Antibody mutations at the surface of a bacterial cyclase

Our target is a cyclase from the Terrabacteria group of bacteria, or possibly one domain of it.

Here is its sequence: MTFMLTRIQVGDYDAWKPMFDKDEPGARGSAKGYRILRSVDNPGEVTLLIEFASVDDAKVGRERLLASGVLDRFADKDLPKIVEEAEAHTY

The binder is an antibody Fv, with a heavy chain (HC) and a light chain (LC), and it starts as: VH: QVQLQQPGAELVRPGASVKLSCKASGYTLTYGAMNWFKQRPDQGLEWIGRISPLSGNTHYNQKFKDKAILTVDRSSSTAYMQLSSLTSEDSAVYYCTRLPFDEELGTSTFYWGQGTSVTVSS VL: DVVMTQTPLSLPVSLGDQASISCRSSQTFPEEYEDLFLHWYLQKPGQSPKLLIYKISNRFSGVPDRFSGSGSGTDFTLKISRVEAEDLGVYFCSQLLEIPLTFGGGTKLEIK

The predicted pose of the binder on its target:
Amino acid sequence: MTFMLTRIQVGDYDAWKPMFDKDEPGARGSAKGYRILRSVDNPGEVTLLIEFASVDDAKVGRERLLASGVLDRFADKDLPKIVEEAEAHTY
Amino acid sequence: QVQLQQPGAELVRPGASVKLSCKASGYTLTYGAMNWFKQRPDQGLEWIGRISPLSGNTHYNQKFKDKAILTVDRSSSTAYMQLSSLTSEDSAVYYCTRLPFDEELGTSTFYWGQGTSVTVSS
Amino acid sequence: DVVMTQTPLSLPVSLGDQASISCRSSQTFPEEYEDLFLHWYLQKPGQSPKLLIYKISNRFSGVPDRFSGSGSGTDFTLKISRVEAEDLGVYFCSQLLEIPLTFGGGTKLEIK
Repeated sequence: MTFMLTRIQVGDYDAWKPMFDKDEPGARGSAKGYRILRSVDNPGEVTLLIEFASVDDAKVGRERLLASGVLDRFADKDLPKIVEEAEAHTY
Repeated sequence: QVQLQQPGAELVRPGASVKLSCKASGYTLTYGAMNWFKQRPDQGLEWIGRISPLSGNTHYNQKFKDKAILTVDRSSSTAYMQLSSLTSEDSAVYYCTRLPFDEELGTSTFYWGQGTSVTVSS
Repeated sequence: DVVMTQTPLSLPVSLGDQASISCRSSQTFPEEYEDLFLHWYLQKPGQSPKLLIYKISNRFSGVPDRFSGSGSGTDFTLKISRVEAEDLGVYFCSQLLEIPLTFGGGTKLEIK
């Protein structure tokens, strides 16, 4: 599985979530799905896992996200990384 | 074909404000940001800020946060930049442009507007 | 802010010469983003800047193959293998990843 991984301190999750849903940049146009993970100790911090069919599709999504300016207002963030699942286990 | 239309020149008085337009033609403003740059003679390009046309969200270079206000009118496909409290330091050519980040548009040339020459004089 | 430093400021050449323009960033970019937003532009007198090379080394549509870009880390180079009259003007490098977006100060390519 290929993911775009992004960590953002969004502050007010409920204020941020509608903007995520709109996908103004078109960053999820070819995505297969996503997970939104919220920090337990800091619920305004989100980690986004956006699944794509390929690394190339994920790179297109990342380029759109970075060029759109929608991340500009977040000072506390990690820029999006493209990652692949190396291993998954269920215990 | 010109895709971003800017007026050629504006002559303004010190202390006044001016609102510069950047009209997109031949396509709808949807993806990417509209960026604005300042270029003075013999100086490089300075980024003023950008605006997302769908949300209206803006981000400004700190140097220009008290000088420039960016807006978009999606119904007319026009971006605007208002410059306030003009001084001789604001005399420059101002460009609007969409930068080449969106591979989905693949074959499209992202054009810079032709620029608006702002002259601040008494 | 990321400062982009171009050298030389002025590059006098004869037609047919090779030309080389250097651009240095004040910081490295993370390796996975390094090439995404490093571009070169040409601005001719009275015109707006035009995209020449994108993502360090890719020629934009219609750009002749005598133009090439290269580099990594903090050091980037634009080369013109045989300068023609249409190549004269001011060349800018840019980084469009970190806000504020920044351009180099420009290199004027001109006839000796």

The site centres on a helical stretch of the target, from V60 to S68, which mixes charged and nonpolar side chains. Around it lie loop residues E24, P25, G69, D72, R73, L79 and P80, and strand residues K81 and I82.

Computation supplies every structure here, and every verdict on whether binding rises, falls or holds; nothing is measured. Numbering is sequential along each chain, rather than by an antibody scheme. Antibody residues carry HC or LC, and unlabelled residues are the target's. Each mutant is built on the parent, the best design so far, and compared with it.

Mutant 1. We begin in CDR-H1, with HC G to S at position 32. The glycine has no lasting contact with the target. The mutant comes out ahead in the prediction and becomes the parent. The serine makes no lasting contact either, so contacts do not explain the gain. Serine allows fewer backbone conformations than glycine and may steady the loop.

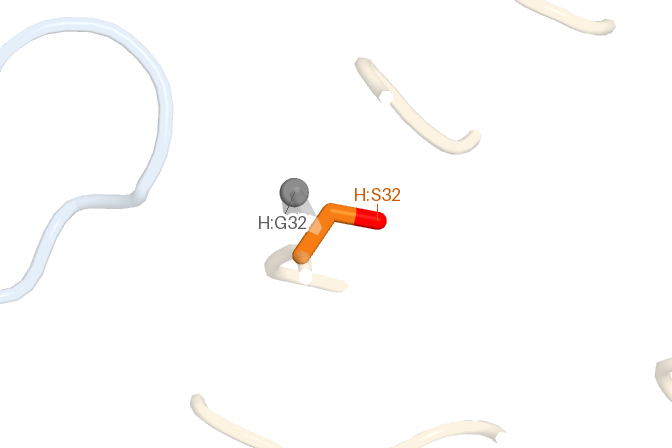
HC G to S at position 32, with the old residue in gray and the new in orange; target residues, blue in these close-ups, are too distant to be drawn here. Each close-up shows one of several predicted models, with close polar atoms joined by dashes; some don't hold up in repeat predictions, and the text doesn't count them.

Mutant 2. Next door, we have HC Y to S at position 31, where the tyrosine grazes E24 and P25. In the prediction this one falls behind, so the tyrosine stays. The serine only brushes E24. Perhaps the ring's light contact with P25 is worth something in this parent, and nothing replaces it.

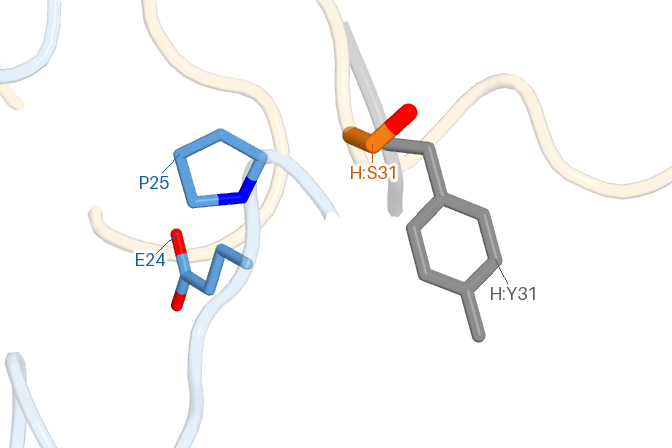
HC Y to S at position 31, beside target E24 and P25.

Mutant 3. Here HC Y to S at position 31 is joined by HC S to D at position 55 and N to Y at position 57, both in CDR-H2, and HC P to G at position 100 in CDR-H3. In the parent, HC Y31 grazes E24 and P25, HC S55 skims E24, HC N57 skims R73, and HC P100 has no regular contact. The prediction puts this mutant far ahead, and all four mutations carry forward.

HC D55 now forms a salt bridge with R73, and HC Y57 packs against D72 and R73. HC S31 touches the target only lightly, and HC G100 has no steady contact. Elsewhere, HC T30 gains packing and a hydrogen bond with E24, and HC S32 settles against S68. An acid and a ring suit an exposed arginine, so CDR-H2 is a plausible source of the gain, though we cannot divide the credit. Notice that a mutation that loses alone can be part of a winning set.

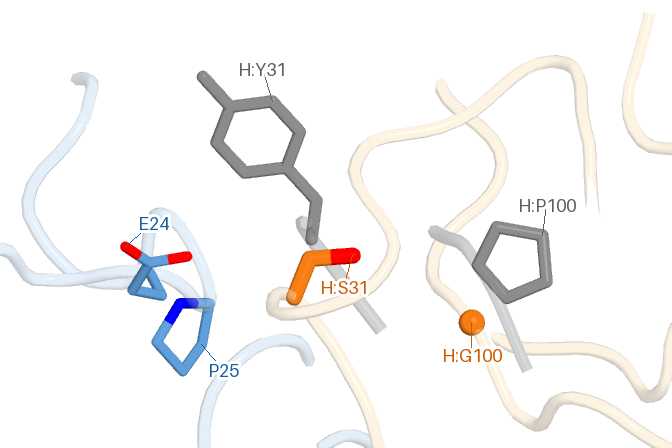
HC Y to S at position 31 and P to G at position 100, with target E24 and P25.

Mutant 4. We move to CDR-L1 for LC L to Y at position 36. The leucine rests against E63 and L66 on the helix. The mutant comes out behind in the prediction and is dropped. The tyrosine packs on the same residues, while HC S32 loses its contact with S68. The larger ring may nudge the antibody out of place without adding a partner.

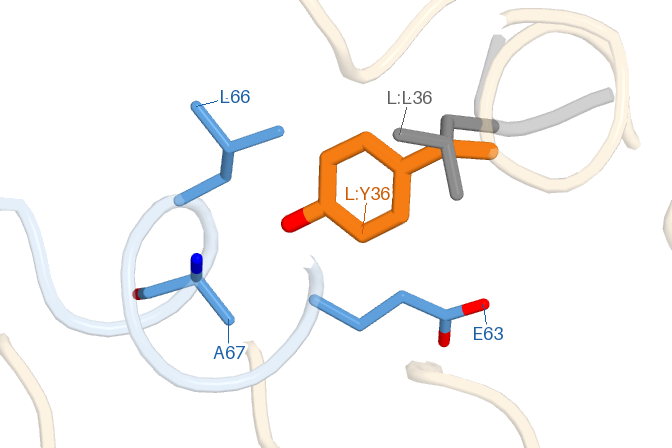
LC L to Y at position 36, near target E63, L66 and A67.

Mutant 5. This one combines HC S to A at position 52, L to N at position 54 and F to Y at position 101. HC S52 hydrogen-bonds to R73, HC L54 lies against E24, and HC F101, in CDR-H3, covers V60, E63 and R64. The combination comes out ahead in the prediction and is our new parent.

HC A52 and HC N54 make only glancing contacts, and HC Y101 covers the same helix residues as before. Across the interface, LC F37 gains packing on E63 and L66. So a hydrogen bond is given up and predicted binding still improves, possibly through a closer fit on the helix. No single mutation can claim the result.

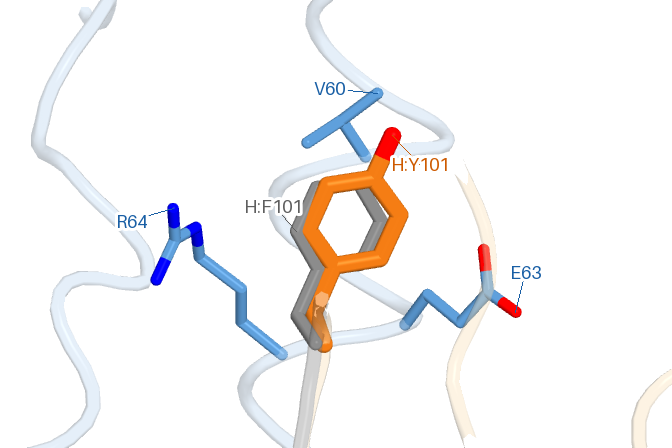
HC F to Y at position 101, with target V60, E63 and R64.

Mutant 6. Now we take HC S to T at position 31, R to S at position 50 and L to F at position 99, plus LC L to G at position 97. HC S31 brushes E24, P25 and S68, HC R50 forms a salt bridge with D72, HC L99 packs on A67, and LC L97 grazes L66. This mutant lands far behind in the prediction. No reliable binding arrangement emerges, so we have no new contacts to read. Losing the charge partner of D72, or crowding A67 with a ring, could each contribute.

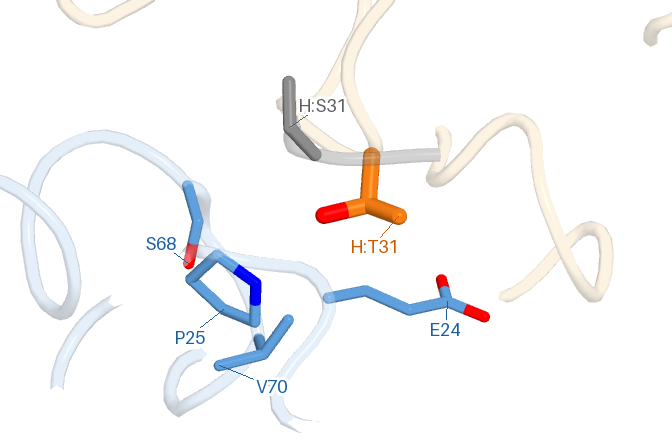
HC S to T at position 31, with target E24, P25, S68 and V70.

Mutant 7. Consider LC Y to R at position 33, in CDR-L1. The tyrosine packs against R62, L66, L79 and P80 and hydrogen-bonds to the backbone of L79 and P80. The prediction places the mutant behind its parent. The arginine loses those contacts and brings a positive charge close to R62. The salt bridge from LC E32 to R62 also goes, as does packing by HC S32 and HC S108. Repulsion and the loss of a well-fitted ring probably both matter.

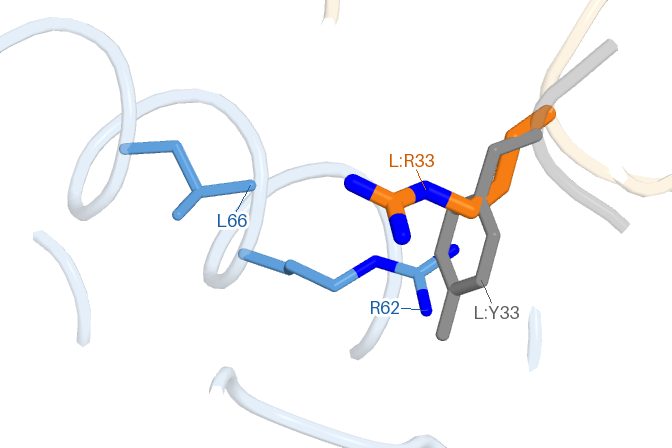
LC Y to R at position 33, with target R62 and L66 and the old binder laid onto the new pose.

Mutant 8. In CDR-H3, we have HC S to I at position 108. The serine packs on E63 and hydrogen-bonds to it through both backbone and side chain. This mutant comes out behind in the prediction. The isoleucine keeps only the packing. LC E32 trades its salt bridge with R62 for a backbone hydrogen bond, LC F37 loses E63, and HC S32 loses S68. A hydroxyl can satisfy a carboxylate as a hydrocarbon cannot, which is the likely reason.

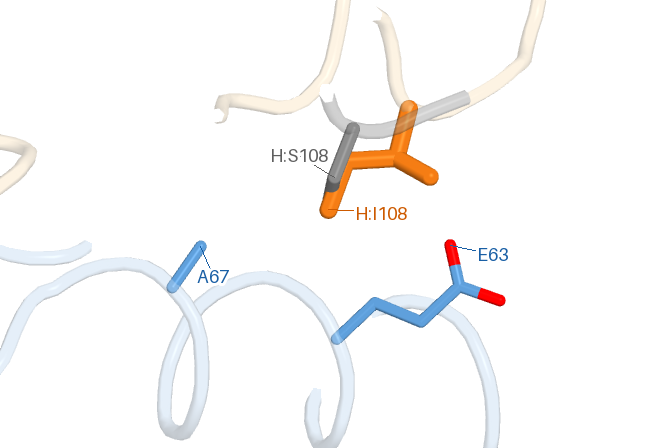
HC S to I at position 108, beside target E63 and A67.

Mutant 9. We pair HC S to I at position 108 with HC N to A at position 54 and Y to F at position 101. HC S108 bonds to E63, HC N54 skims E24 and R73, and HC Y101 covers V60, E63 and R64. In the prediction, the parent stays ahead.

HC A54 packs on E24, and HC F101 keeps the ring's contacts. HC I108 retains the backbone bond to E63 and reaches A67, but again lacks the side-chain bond. New contacts appear, including a salt bridge from HC R74 to E24, while others go, including the bond from LC Y33 to L79. The gains apparently fail to cover the losses.

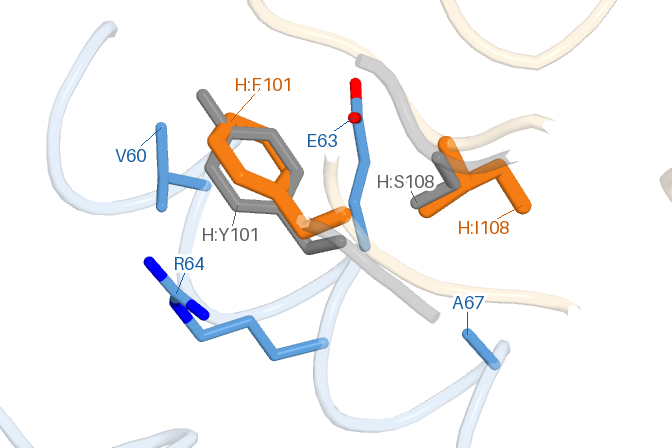
HC Y to F at position 101 and S to I at position 108, with target V60, E63, R64 and A67.

Mutant 10. Here are HC T to K at position 30, N to Y at position 54 and Y to D at position 101, with LC I to N at position 99. HC T30 hydrogen-bonds to E24, HC N54 lightly touches E24 and R73, HC Y101 lies on the helix, and LC I99 packs against D72. The mutant ends up far behind in the prediction, and cannot be placed on the target with confidence. One suspect is HC D101, which removes a broad ring and could put an acid beside E63, but the other mutations may share the blame.

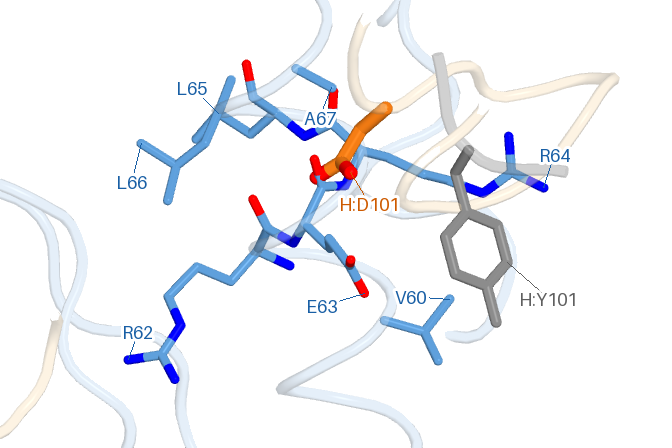
HC Y to D at position 101, laid onto the earlier design's pose, with target V60 and R62 through A67.

Mutant 11. Next come HC S to R at position 31 and S to N at position 32, with LC F to T at position 37. HC S31 grazes E24, P25 and S68, HC S32 rests on S68, and LC F37 spans E63, L66 and A67. The prediction has this mutant behind. HC R31 packs on P25 but sits near the like charge of R64, HC N32 only brushes A67 and S68, and LC T37 has no lasting contact. HC S108 loses its packing and LC E32 its salt bridge. Repulsion and reduced cover of the helix are both plausible costs.

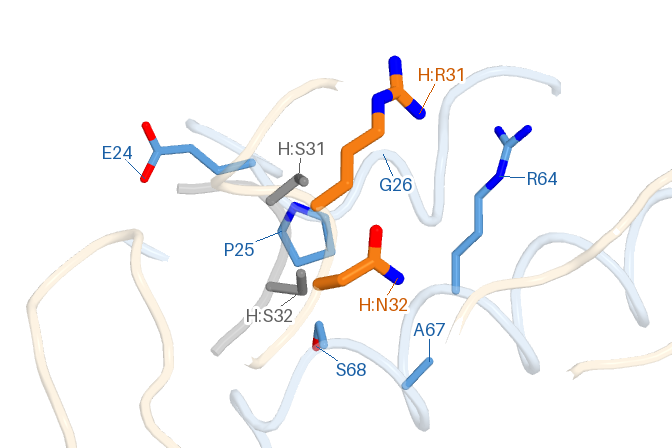
HC S to R at position 31 and S to N at position 32, with target E24, P25, G26, R64, A67 and S68.

Mutant 12. This time we have HC Y to N at position 57 and Y to F at position 101, with LC F to L at position 37. HC Y57 packs on D72 and R73, while HC Y101 and LC F37 lie against the helix. The mutant comes out far behind in the prediction. HC N57 keeps R73 but loses D72, and HC F101 holds its contacts. LC L37, like threonine there, makes no steady contact, and packing by HC S32 and HC S108 disappears. The rings at HC 57 and LC 37 seem to supply a reach that smaller residues lack.

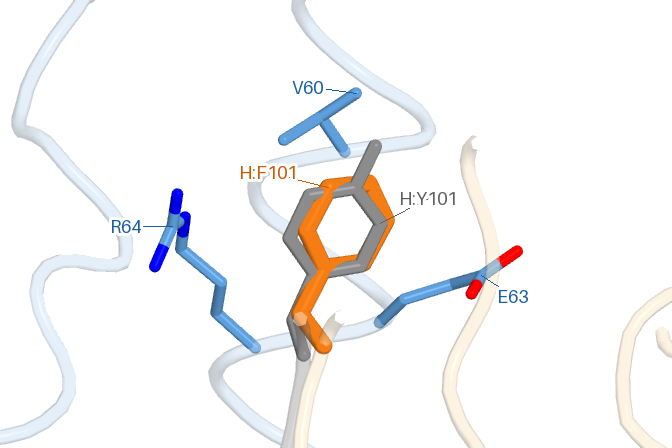
HC Y to F at position 101, against target V60, E63 and R64.

Mutant 13. Back in CDR-H1, we have HC T to R at position 30. The threonine packs against E24 and hydrogen-bonds to it. The mutant trails its parent in the prediction. We might expect arginine to pair with glutamate, yet it only grazes E24, and HC S32 and LC F37 lose contacts too. A short hydroxyl side chain in the right place seems to be worth more than an opposite charge on a long one.

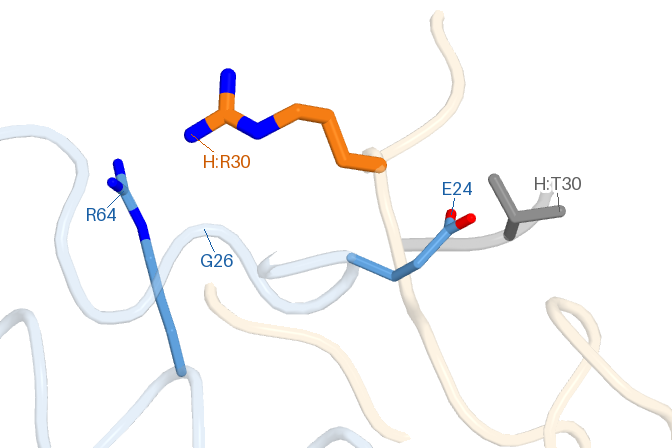
HC T to R at position 30, with target E24, G26 and R64 and the old binder laid onto the new pose.

Mutant 14. Now take HC N to K at position 54 and D to Y at position 55, with LC Y to V at position 33. HC N54 skims E24 and R73, HC D55 pairs with R73, and LC Y33 reaches from R62 and L66 to L79 and P80. The prediction leaves this mutant far behind.

HC K54 and HC Y55 both pack on E24 and make backbone hydrogen bonds to it, and new packing reaches K22 and M19. But the salt bridge to R73 is gone, as are the bonds from HC T30 to E24 and HC A33 to S68. LC V33 keeps only packing on R62 and L79. The new contacts probably make poor substitutes for these specific polar links.

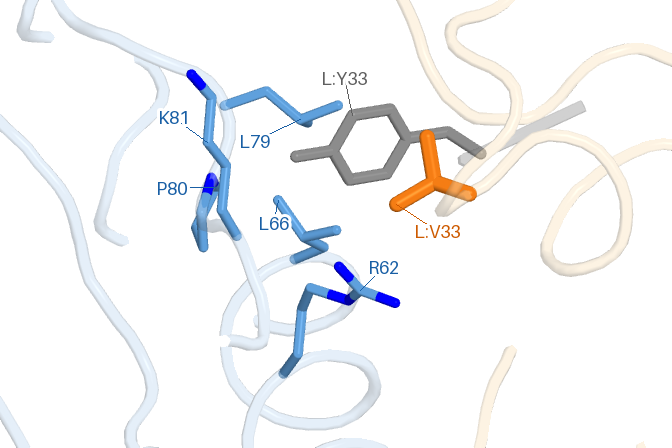
LC Y to V at position 33, with target R62, L66, L79, P80 and K81.

Mutant 15. Here we combine HC T to I at position 30 and R to Y at position 50 with LC E to P at position 32. HC T30 bonds to E24 and HC R50 pairs with D72. LC E32 packs and forms a salt bridge with R62, and bonds to the backbone of I82. This mutant falls far behind in the prediction, with no trustworthy pose. Each mutation removes a group that serves a charged target residue, which may be the trouble, though we cannot rank their costs.

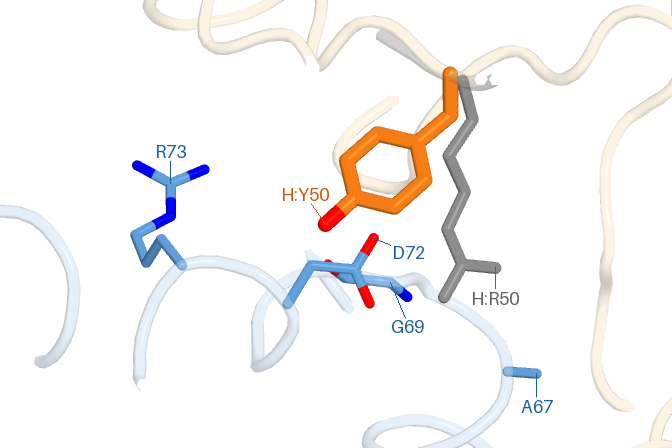
HC R to Y at position 50, laid onto the earlier design's pose, with target A67, G69, D72 and R73.

Mutant 16. We turn to HC N to E at position 54 and L to I at position 99, with LC Y to L at position 33 and K to L at position 55. HC N54 grazes E24 and R73, HC L99 packs on A67, LC Y33 sits among R62, L66, L79 and P80, and LC K55, in CDR-L2, forms a salt bridge with E63. The mutant comes out far behind in the prediction.

HC I99 still packs on A67, but HC E54 presses an acid against E24, and HC T30 loses its bond there. LC L55 has no steady contact, and LC L33, like valine, packs only on R62 and L79, without tyrosine's hydrogen bonds. Repulsion and lost polar partners probably add up.

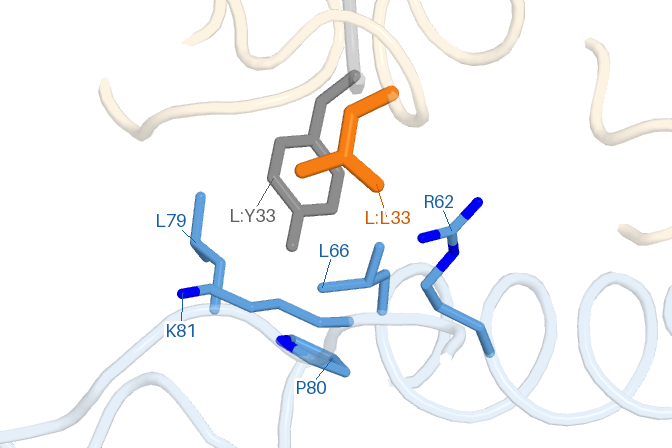
LC Y to L at position 33, with target R62, L66, L79, P80 and K81.

The best design overall is therefore mutant 5, which also carries the mutations of mutants 1 and 3. It comes out far ahead of the start in the prediction, with a confidently modelled interface and an unchanged LC.

Its sequence is: VH: QVQLQQPGAELVRPGASVKLSCKASGYTLTSSAMNWFKQRPDQGLEWIGRIAPNDGYTHYNQKFKDKAILTVDRSSSTAYMQLSSLTSEDSAVYYCTRLGYDEELGTSTFYWGQGTSVTVSS VL: DVVMTQTPLSLPVSLGDQASISCRSSQTFPEEYEDLFLHWYLQKPGQSPKLLIYKISNRFSGVPDRFSGSGSGTDFTLKISRVEAEDLGVYFCSQLLEIPLTFGGGTKLEIK

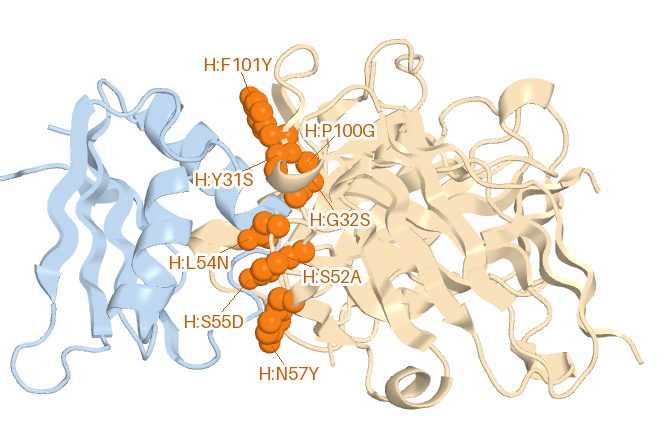
The whole final complex, with the target in pale blue, the binder in pale orange and side chains that differ from the start as orange spheres.

So what does this target want? The predictions favor aromatic rings across the helix and its neighbouring loops: HC Y101 on V60, E63 and R64, LC F37 on E63, L66 and A67, and HC Y57 on D72 and R73. At LC 33 they favor tyrosine, which both packs and bonds to the backbone of L79 and P80. Aliphatic side chains fill in, HC L99 on A67 and LC I99 on D72.

The favored design also matches charges: HC R50 with D72, HC D55 with R73, HC E103 with R64, LC E32 with R62, and LC K55 with E63. Small residues complete the fit, with the hydroxyls of HC T30 and HC S108 bonding to E24 and E63, and HC S32 and HC A33 lying against S68.

Single mutations give the firmest support for keeping HC T30, HC S108, LC Y33 and LC L36; the rest leans on combined mutations and modelled contacts. The predictions argue against positive charge beside R62 or R64, an acid beside E24, shrinking the rings that span the site, and trading a well-placed hydroxyl or salt bridge for bulk.